Changing a minibinder against an Algoriphagus protein

The target is a nucleotidyltransferase substrate binding protein from an unclassified Algoriphagus, or possibly one domain of it. The binding site lies mostly on helices and mixes hydrophobic side chains with polar and charged ones. The binder is a 90-residue miniprotein that meets it with two helices. All structures and binding outcomes here are computed, not measured.

Target sequence: MKTLAKNPAQAHVEFSNSLEELVDYSRRAKSSEFSEAHSRQLLICFEKTHELALDLLTSYFKQLGKGPYSGSRDLTVEAFHADLIDDGKAWLDIVIDRIQYSPVYEIDTQEKFLVNIHKRYIRLLQRFEETMSKKLNE

Starting binder sequence: GDDDDDGETPEERRRRKEKERQVVEWNAYWIEVLQHDLSALAKVIAAAAAGGASDEEVASLRYQYNKLSKQITANIAYLGFLKRMVKALS

Predicted complex (target, then binder):
């Protein structure tokens, strides 16, 4: 049961730690043969990291007296309006990829999603981490 | 909406209008993607049922279908709100 709201500093630490793990998984995947187990671990870590980014945004906006927002799309749009993210379309593409990748139905999206994580999304999350680090130290 | 607030420069107003137009565009695209995904999921459900998937497997897929359908409805309503907001900035 999630009963206590994290403050933005706590949320930022959790997000940053998960992002470091994600970057490490991404490096290992590039430097060796990629197994199904490694793919699954990368996807799980990415989903965790994205959820922690959304938690950080939620906590930050709550501290400002804003929200709650009803979903990841609404939260992403508000982050774009607040200049906390610089590529709102790419952030929405994360949400799309997560919806389309599902263990309960067959859509051939896993390879595309893995490529996007390596090529686009990690850098997106790293820029966001830097932005939030600056905002929280103001 | 009001055109003149207490310090927005003409350039700042143009930037705000452009950001809002981008958000409308992204949300329209988002809805198109979700509608395509809903259609694809309907095909997955039909194939699973015809292929002898368990009742639980089919029910799980139908649950995802209903969830996505509700998401689409909510997003269409939100897009209407966003379009009105952009028009008010004109």
């Amino acid at each position: 049961m999630k009963t206590l709201a994290k403050n933005p500093a706590q949320a930022h630490v959790e997000f940053s730690n998960s992002l470091e793990e994600l970057v490490d998984y991404s490096r290992r995947a590039k430097s060796s043969e990629f197994s199904e187990a490694h793919s699954r671990q990368l996807l799980i870590c990415f989903e965790k990291t994205h959820e922690l980014a959304l938690d950080l945004l939620t906590s930050y906006f709550k501290q400002l007296g804003k929200g709650p927002y009803s979903g990841s799309r609404d939260l992403t749009v508000e982050a774009f309006h607040a200049d906390l993210i610089d590529d709102g379309k790419a952030w929405l593409d994360i949400v799309i990829d997560r919806i389309q990748y599902s263990p309960v139905y067959e859509i051939d999206t896993q390879e595309k999603f893995l490529v996007n994580i390596h090529k686009r999304y990690i850098r997106l999350l790293q820029r966001f981490e830097e932005t939030m680090s600056k905002k929280l130290n103001e | 909406g009001d055109d003149d607030d207490d310090g927005e420069t003409p350039e700042e107003r143009r930037r705000r209008k452009e950001k809002e137009r981008q958000v409308v565009e992204w949300n329209a695209y988002w809805i198109e993607v979700l509608q395509h995904d809903l259609s694809a999921l309907a095909k997955v459900i039909a194939a699973a049922a015809a292929g002898g998937a368990s009742d639980e497997e089919v029910a799980s897929l139908r649950y995802q279908y209903n969830k996505l359908s509700k998401q689409i409805t909510a997003n269409i309503a939100y897009l209407g709100f966003l379009k009105r907001m952009v028009k008010a900035l004109s």

The binder's first helix runs from the target's Phe80 and His81, past Ile96, to Gln100 and Tyr105. Its second helix touches the target's Arg73 and Val104. Every change is made to the binder, and each mutant is built from and compared with the reference, the best design so far.

Does Lys19 to Gln with Val23 to Ala make a weaker or stronger partner for the target? Weaker, the prediction says. In this first-helix pair, Lys19 forms a salt bridge with the target's Asp83 and hydrogen bonds to the backbone of Phe80 and His81, while Val23 rests on target Val77 and Phe80. The mutant cannot be placed with confidence. Losing a positive charge and shrinking a hydrophobic side chain could each contribute.

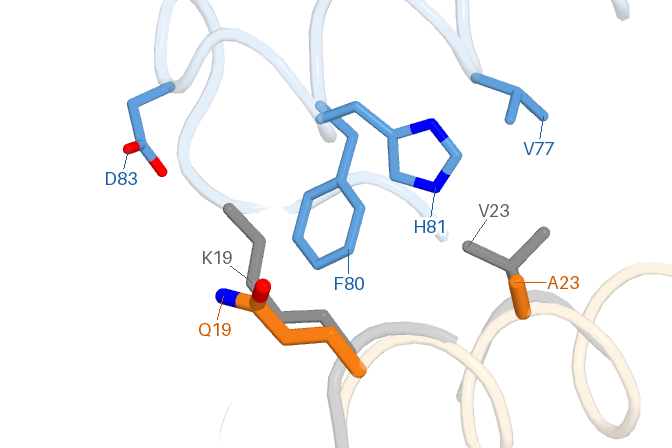
Lys19 to Gln and Val23 to Ala, overlaid on the earlier design's pose near target Val77, Phe80, His81 and Asp83, with old side chains gray, new ones orange and target residues blue. Each close-up shows one of several predicted models, with close polar atoms joined by dashes; a bond that most other predictions lack is treated as absent in the text.

Does Asp37 to Phe, further along that helix, bind more tightly than the reference? Yes, far more tightly in the model. Asp37 contacts only the target's Gln100, with a hydrogen bond, whereas Phe lies against Ile99, Gln100 and Tyr105. This largely hydrophobic patch probably suits a ring better than a carboxylate. The binder's Tyr29 also gains a hydrogen bond to target Asp93, and its Ala40 meets target Tyr105. This mutant becomes the reference.

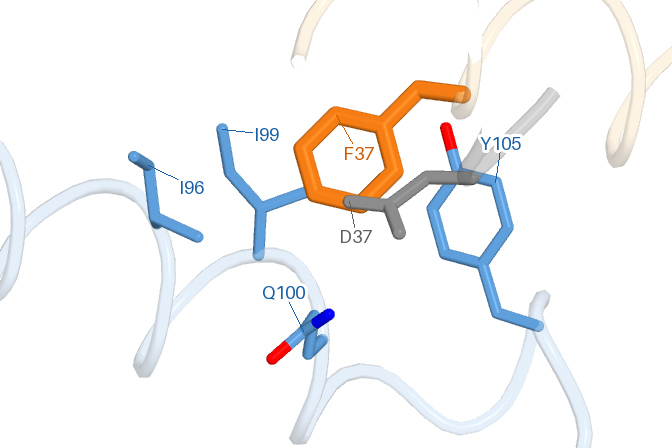
Asp37 to Phe beside target Ile96, Ile99, Gln100 and Tyr105.

True or false: Ala53 to Gly would favor binding. False; predicted binding is about the same. This loop position makes no lasting contact with the target as either residue, so the reference stays.

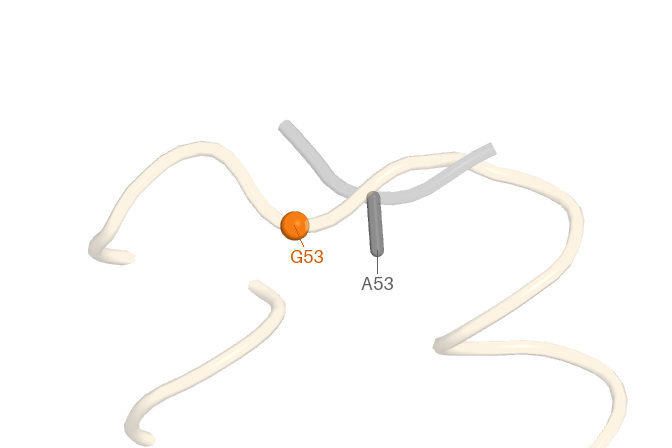
Ala53 to Gly, with no target residue near enough to draw.

Do Phe37 to Tyr, Leu41 to Gly and Asn75 to Ala together weaken binding? Yes, sharply, as modelled. Tyr37 hydrogen bonds to the target's Gln100 but leaves Ile99. On the second helix, Ala75 gives up the hydrogen bond to target Arg73. Position 41 only grazes the target either way, though glycine may destabilize the first helix. The three effects cannot be separated.

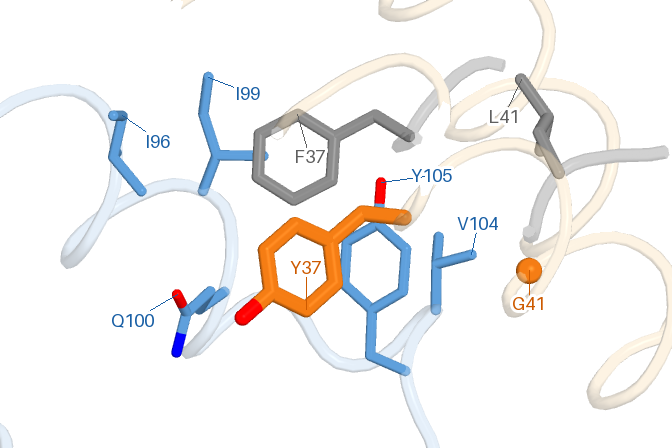
Phe37 to Tyr and Leu41 to Gly near target Ile99, Gln100, Val104 and Tyr105.

Is Trp30 to Leu with Val44 to Leu enhancing, neutral or detrimental? Detrimental to predicted affinity. Trp30, in the middle of the first helix, spans the target's Arg73, Val95 and Ile96, while Leu keeps only Arg73. Position 44 stays at the fringe near target Val104. The lost hydrophobic coverage at 30 is a plausible cause, though it is not tested alone.

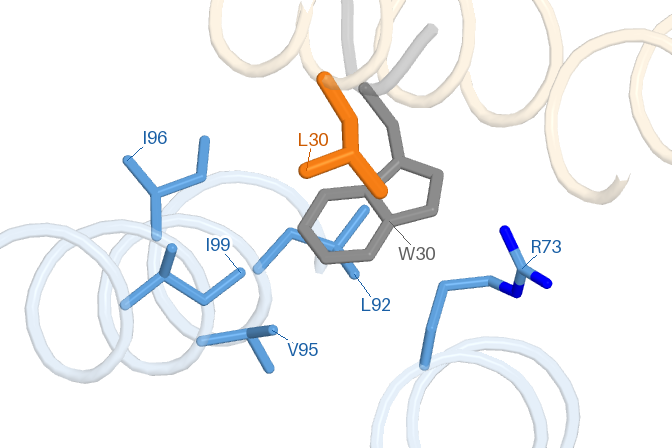
Trp30 to Leu among target Arg73, Val95 and Ile96.

Does binding improve with Arg15 to Ser, Lys19 to Ile and Phe37 to Glu? No, it is predicted to decline steeply, and no reliable pose emerges. Arg15 has no regular target contact to lose. But Ile19 cannot form a salt bridge with target Asp83, and Glu37 returns an acid to the position facing target Ile99 and Tyr105. Either could be costly.

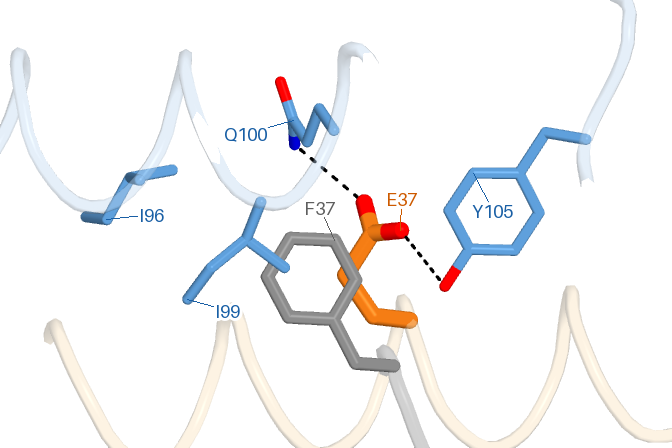
Phe37 to Glu near target Ile99, Gln100 and Tyr105.

Does Trp26 to Met with Tyr29 to Gln give a weaker or stronger partner? Much weaker, the model suggests. On the first helix, Trp26 covers the target's Phe80, Gly88, Lys89 and Leu92, and Met trades Phe80 for Val77. Gln29 keeps the hydrogen bond to target Asp93 and the contact with Ile96, but leaves Lys89. A new salt bridge from binder Glu25 to that lysine does not rescue the mutant, perhaps because flexible chains cover this surface less well than broad rings.

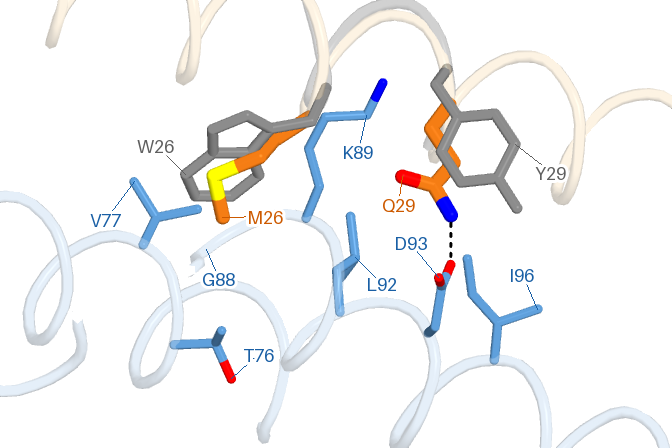
Trp26 to Met and Tyr29 to Gln near target Val77, Lys89, Leu92, Asp93 and Ile96.

Does Phe37 to Val bind more tightly than the reference? No, less tightly by prediction. Val still touches the target's Ile99 and Tyr105 but loses Gln100, which binder Val33 picks up. The binder's Tyr29 also loses its hydrogen bond to target Asp93. Being hydrophobic seems insufficient here, and size or shape probably matters too.

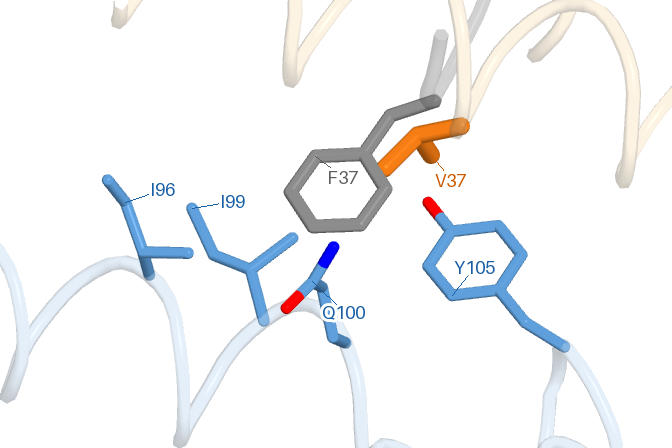
Phe37 to Val beside target Ile99, Gln100 and Tyr105.

True or false: Phe37 to Ala would favor binding. False; it is predicted to disfavor binding heavily. Ala reaches only the target's Tyr105, leaving Ile99 and Gln100. The decline from Phe through Val to Ala suggests that this patch needs filling.

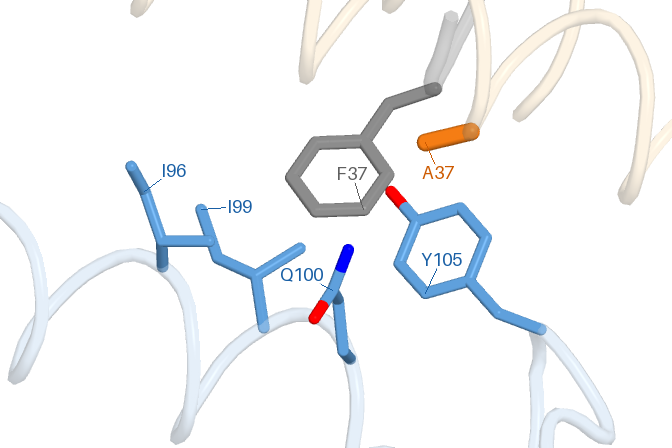
Phe37 to Ala beside target Ile99, Gln100 and Tyr105.

Does Leu41 to Tyr with Tyr78 to Arg weaken binding? Yes, greatly, in the calculation. Tyr41 makes firmer contact with the target's Val104 than Leu does. On the second helix, Tyr78 lies against target Arg73, and its replacement puts a positive charge beside that arginine. Repulsion may outweigh the salt bridge Arg78 gains with target Asp74, though the change at 41 could share the blame.

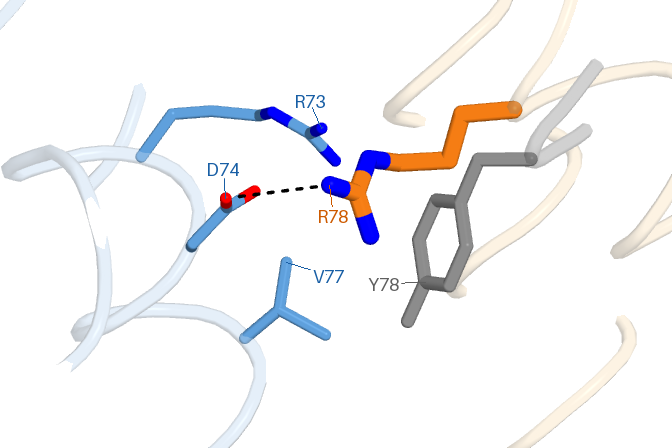
Tyr78 to Arg near target Arg73, Asp74 and Val77.

Is Trp26 to Phe with Leu41 to Pro enhancing, neutral or detrimental? Strongly detrimental, as computed, with the binder's position left uncertain. Phe offers a smaller ring to the target surface around Phe80 and Leu92. Leu41 hardly meets the target, but proline lacks the backbone hydrogen a helix needs and may distort the first helix.

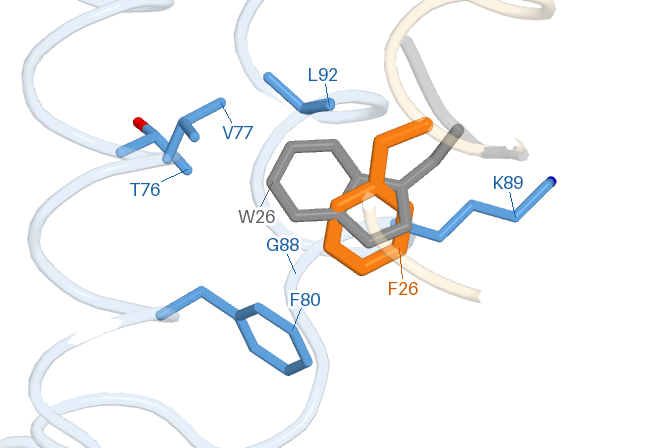
Trp26 to Phe near target Phe80, Gly88, Lys89 and Leu92.

Does binding improve with Gln22 to Arg, Val23 to Phe and Trp26 to Phe? No, predicted binding falls a long way. All three positions face the target's Phe80 in the reference, Gln22 only glancingly. Reshaping them together may spoil the fit, but without a trustworthy pose the cause stays open.

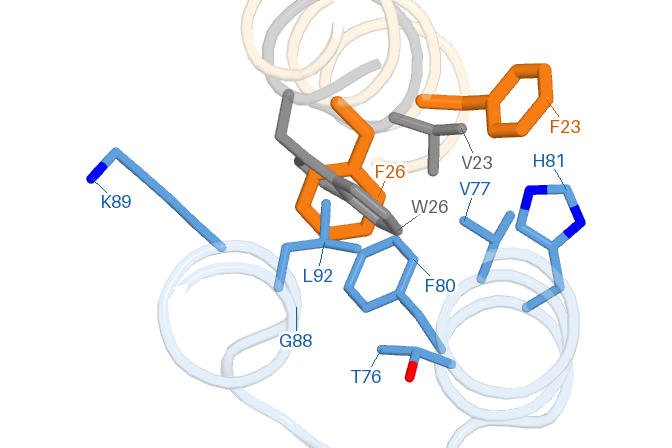
Trp26 to Phe and Val23 to Phe near target Val77, Phe80, His81 and Leu92.

Does Glu20 to Tyr with Trp30 to Tyr make a weaker or stronger partner? Apparently neither, going by the prediction. Tyr20 still touches the target's His81, without Glu's hydrogen bond. Tyr30 keeps Trp's contacts with target Arg73, Val95 and Ile96, as Leu did not, so another large aromatic seems acceptable there. The reference is unchanged.

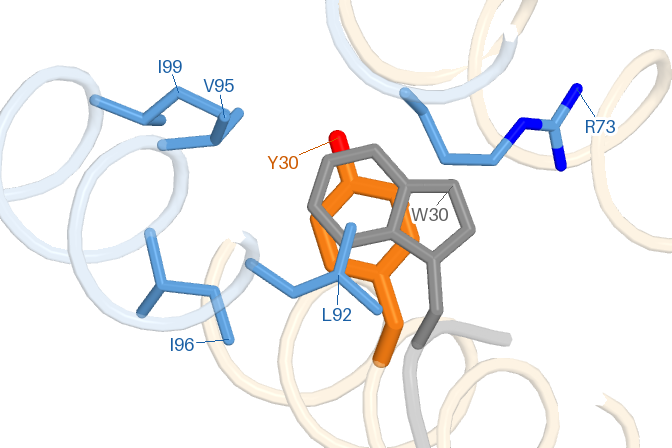
Trp30 to Tyr among target Arg73, Val95 and Ile96.

Does the mutant with Arg15 to Lys, Lys19 to Ala and Glu20 to Asp bind more tightly? No, far less tightly in the model. Position 15 stays clear of the target. Ala19 still touches target Phe80 but loses the backbone hydrogen bonds and the salt bridge to Asp83, and the shorter Asp20 no longer holds target His81. This end of the helix probably needs reach for its polar contacts.

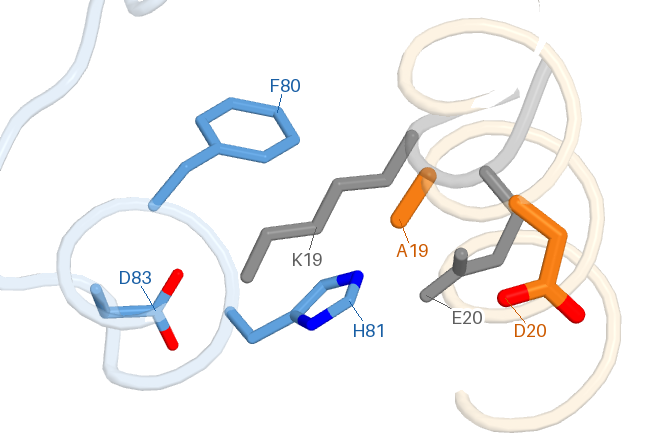
Lys19 to Ala and Glu20 to Asp near target Phe80, His81 and Asp83.

True or false: Val23 to Phe alone would favor binding. False; the predicted loss is large, and the mutant finds no dependable pose. Val23 sits against the target's Phe80, where a bulky ring may not fit. This change could be enough to explain the earlier triple mutant containing it.

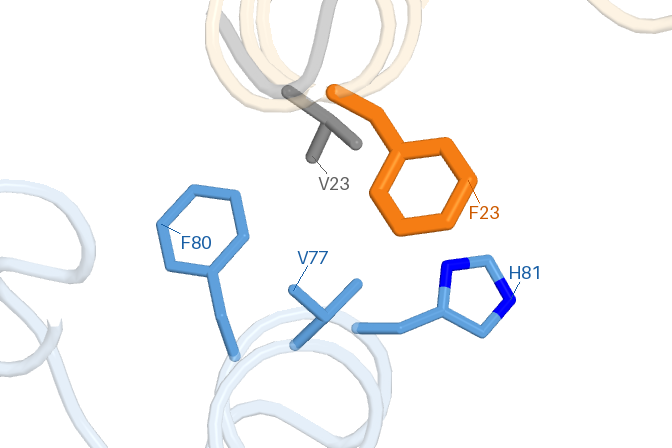
Val23 to Phe near target Val77, Phe80 and His81.

Do Phe37 to Met, Ala40 to Tyr and Asn75 to Gln weaken binding? Yes, they are expected to. Met37 keeps the target's Ile99 and Tyr105 but loses Gln100, as Val did. Tyr40 meets the same target Tyr105 that Ala does, and Gln75 loses the hydrogen bond to target Arg73. The losses at 37 and 75 may both matter.

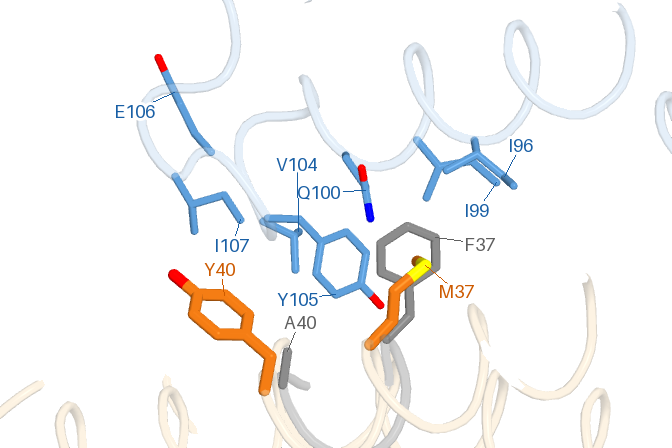
Phe37 to Met and Ala40 to Tyr near target Ile99, Gln100, Tyr105 and Ile107.

Is the combination of Trp30 to Tyr, Ala40 to Leu and Gln71 to Glu enhancing, neutral or detrimental? Enhancing, according to the model. Tyr30 keeps the target's Arg73 and Ile96 but not Val95. Leu40 only brushes target Tyr105 and Ile107, where Ala sat against Tyr105. Position 71, on the second helix, stays out of contact, and binder Val44 newly meets target Glu106. These contacts do not clearly explain the gain. All three changes enter the new reference.

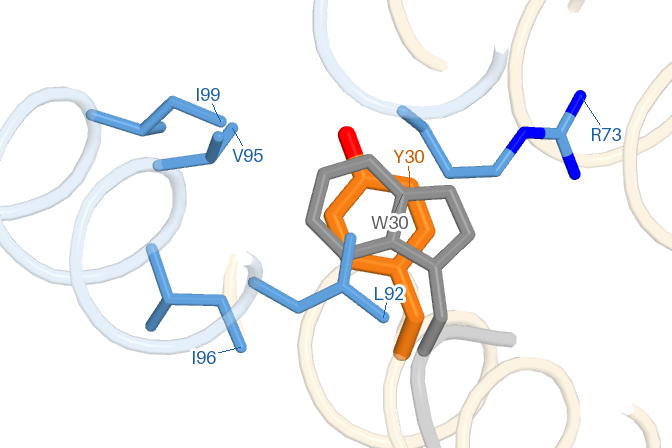
Trp30 to Tyr near target Arg73, Val95, Ile96 and Ile99.

Does binding improve with His36 to Glu and Asn75 to Asp? Yes, it is predicted to improve. Position 36, on the first helix, has no consistent target contact before or after. Asp75 turns the hydrogen bond with target Arg73 into a salt bridge. Meanwhile binder Phe37 gains target Ile107 and leaves Ile99, which binder Leu34 takes up. The charge pairing is a likely contributor, though the two changes are not tested apart. Both are kept.

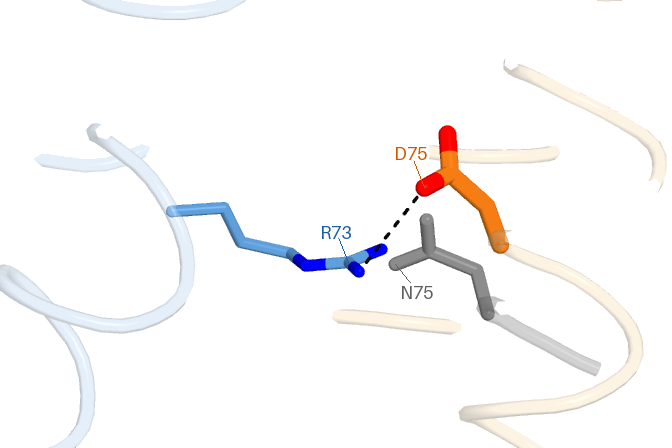
Asn75 to Asp beside target Arg73.

That mutant is the best design overall. It carries Trp30 to Tyr, His36 to Glu, Asp37 to Phe, Ala40 to Leu, Gln71 to Glu and Asn75 to Asp. Its interface is modelled with confidence, and its predicted binding is far better than the starting design's.

Final binder sequence: GDDDDDGETPEERRRRKEKERQVVEWNAYYIEVLQEFLSLLAKVIAAAAAGGASDEEVASLRYQYNKLSKEITADIAYLGFLKRMVKALS

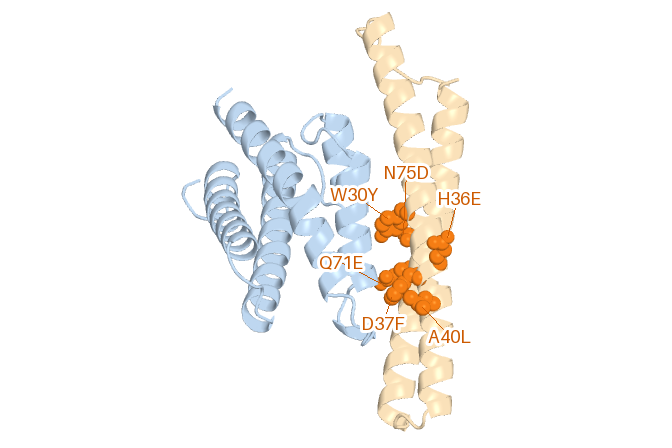
The whole final complex, with the target pale blue, the binder pale orange and side chains that differ from the start shown as orange spheres.

The predictions favor a binder whose first helix lays aromatic rings along the target. The clearest case is Phe37, which ends up against the target's Gln100, Tyr105 and Ile107. Trp26 over target Phe80 and Leu92, Tyr29 by target Lys89, Asp93 and Ile96, and Tyr or Trp at 30 by target Arg73 and Ile96 also look worth keeping, though that evidence comes from combined changes. Position 23 appears to need a compact hydrophobic side chain such as Val. Around these, the models favor matched charges: Lys19 for target Asp83, and Asp75 for target Arg73, with the neutral Tyr78 alongside.

They disfavor a small or acidic residue at binder position 37 and a bulky ring at 23. Less certainly, they also argue against removing Lys19, placing a positive charge beside the target's Arg73, and putting glycine or proline at 41 in the binder's first helix.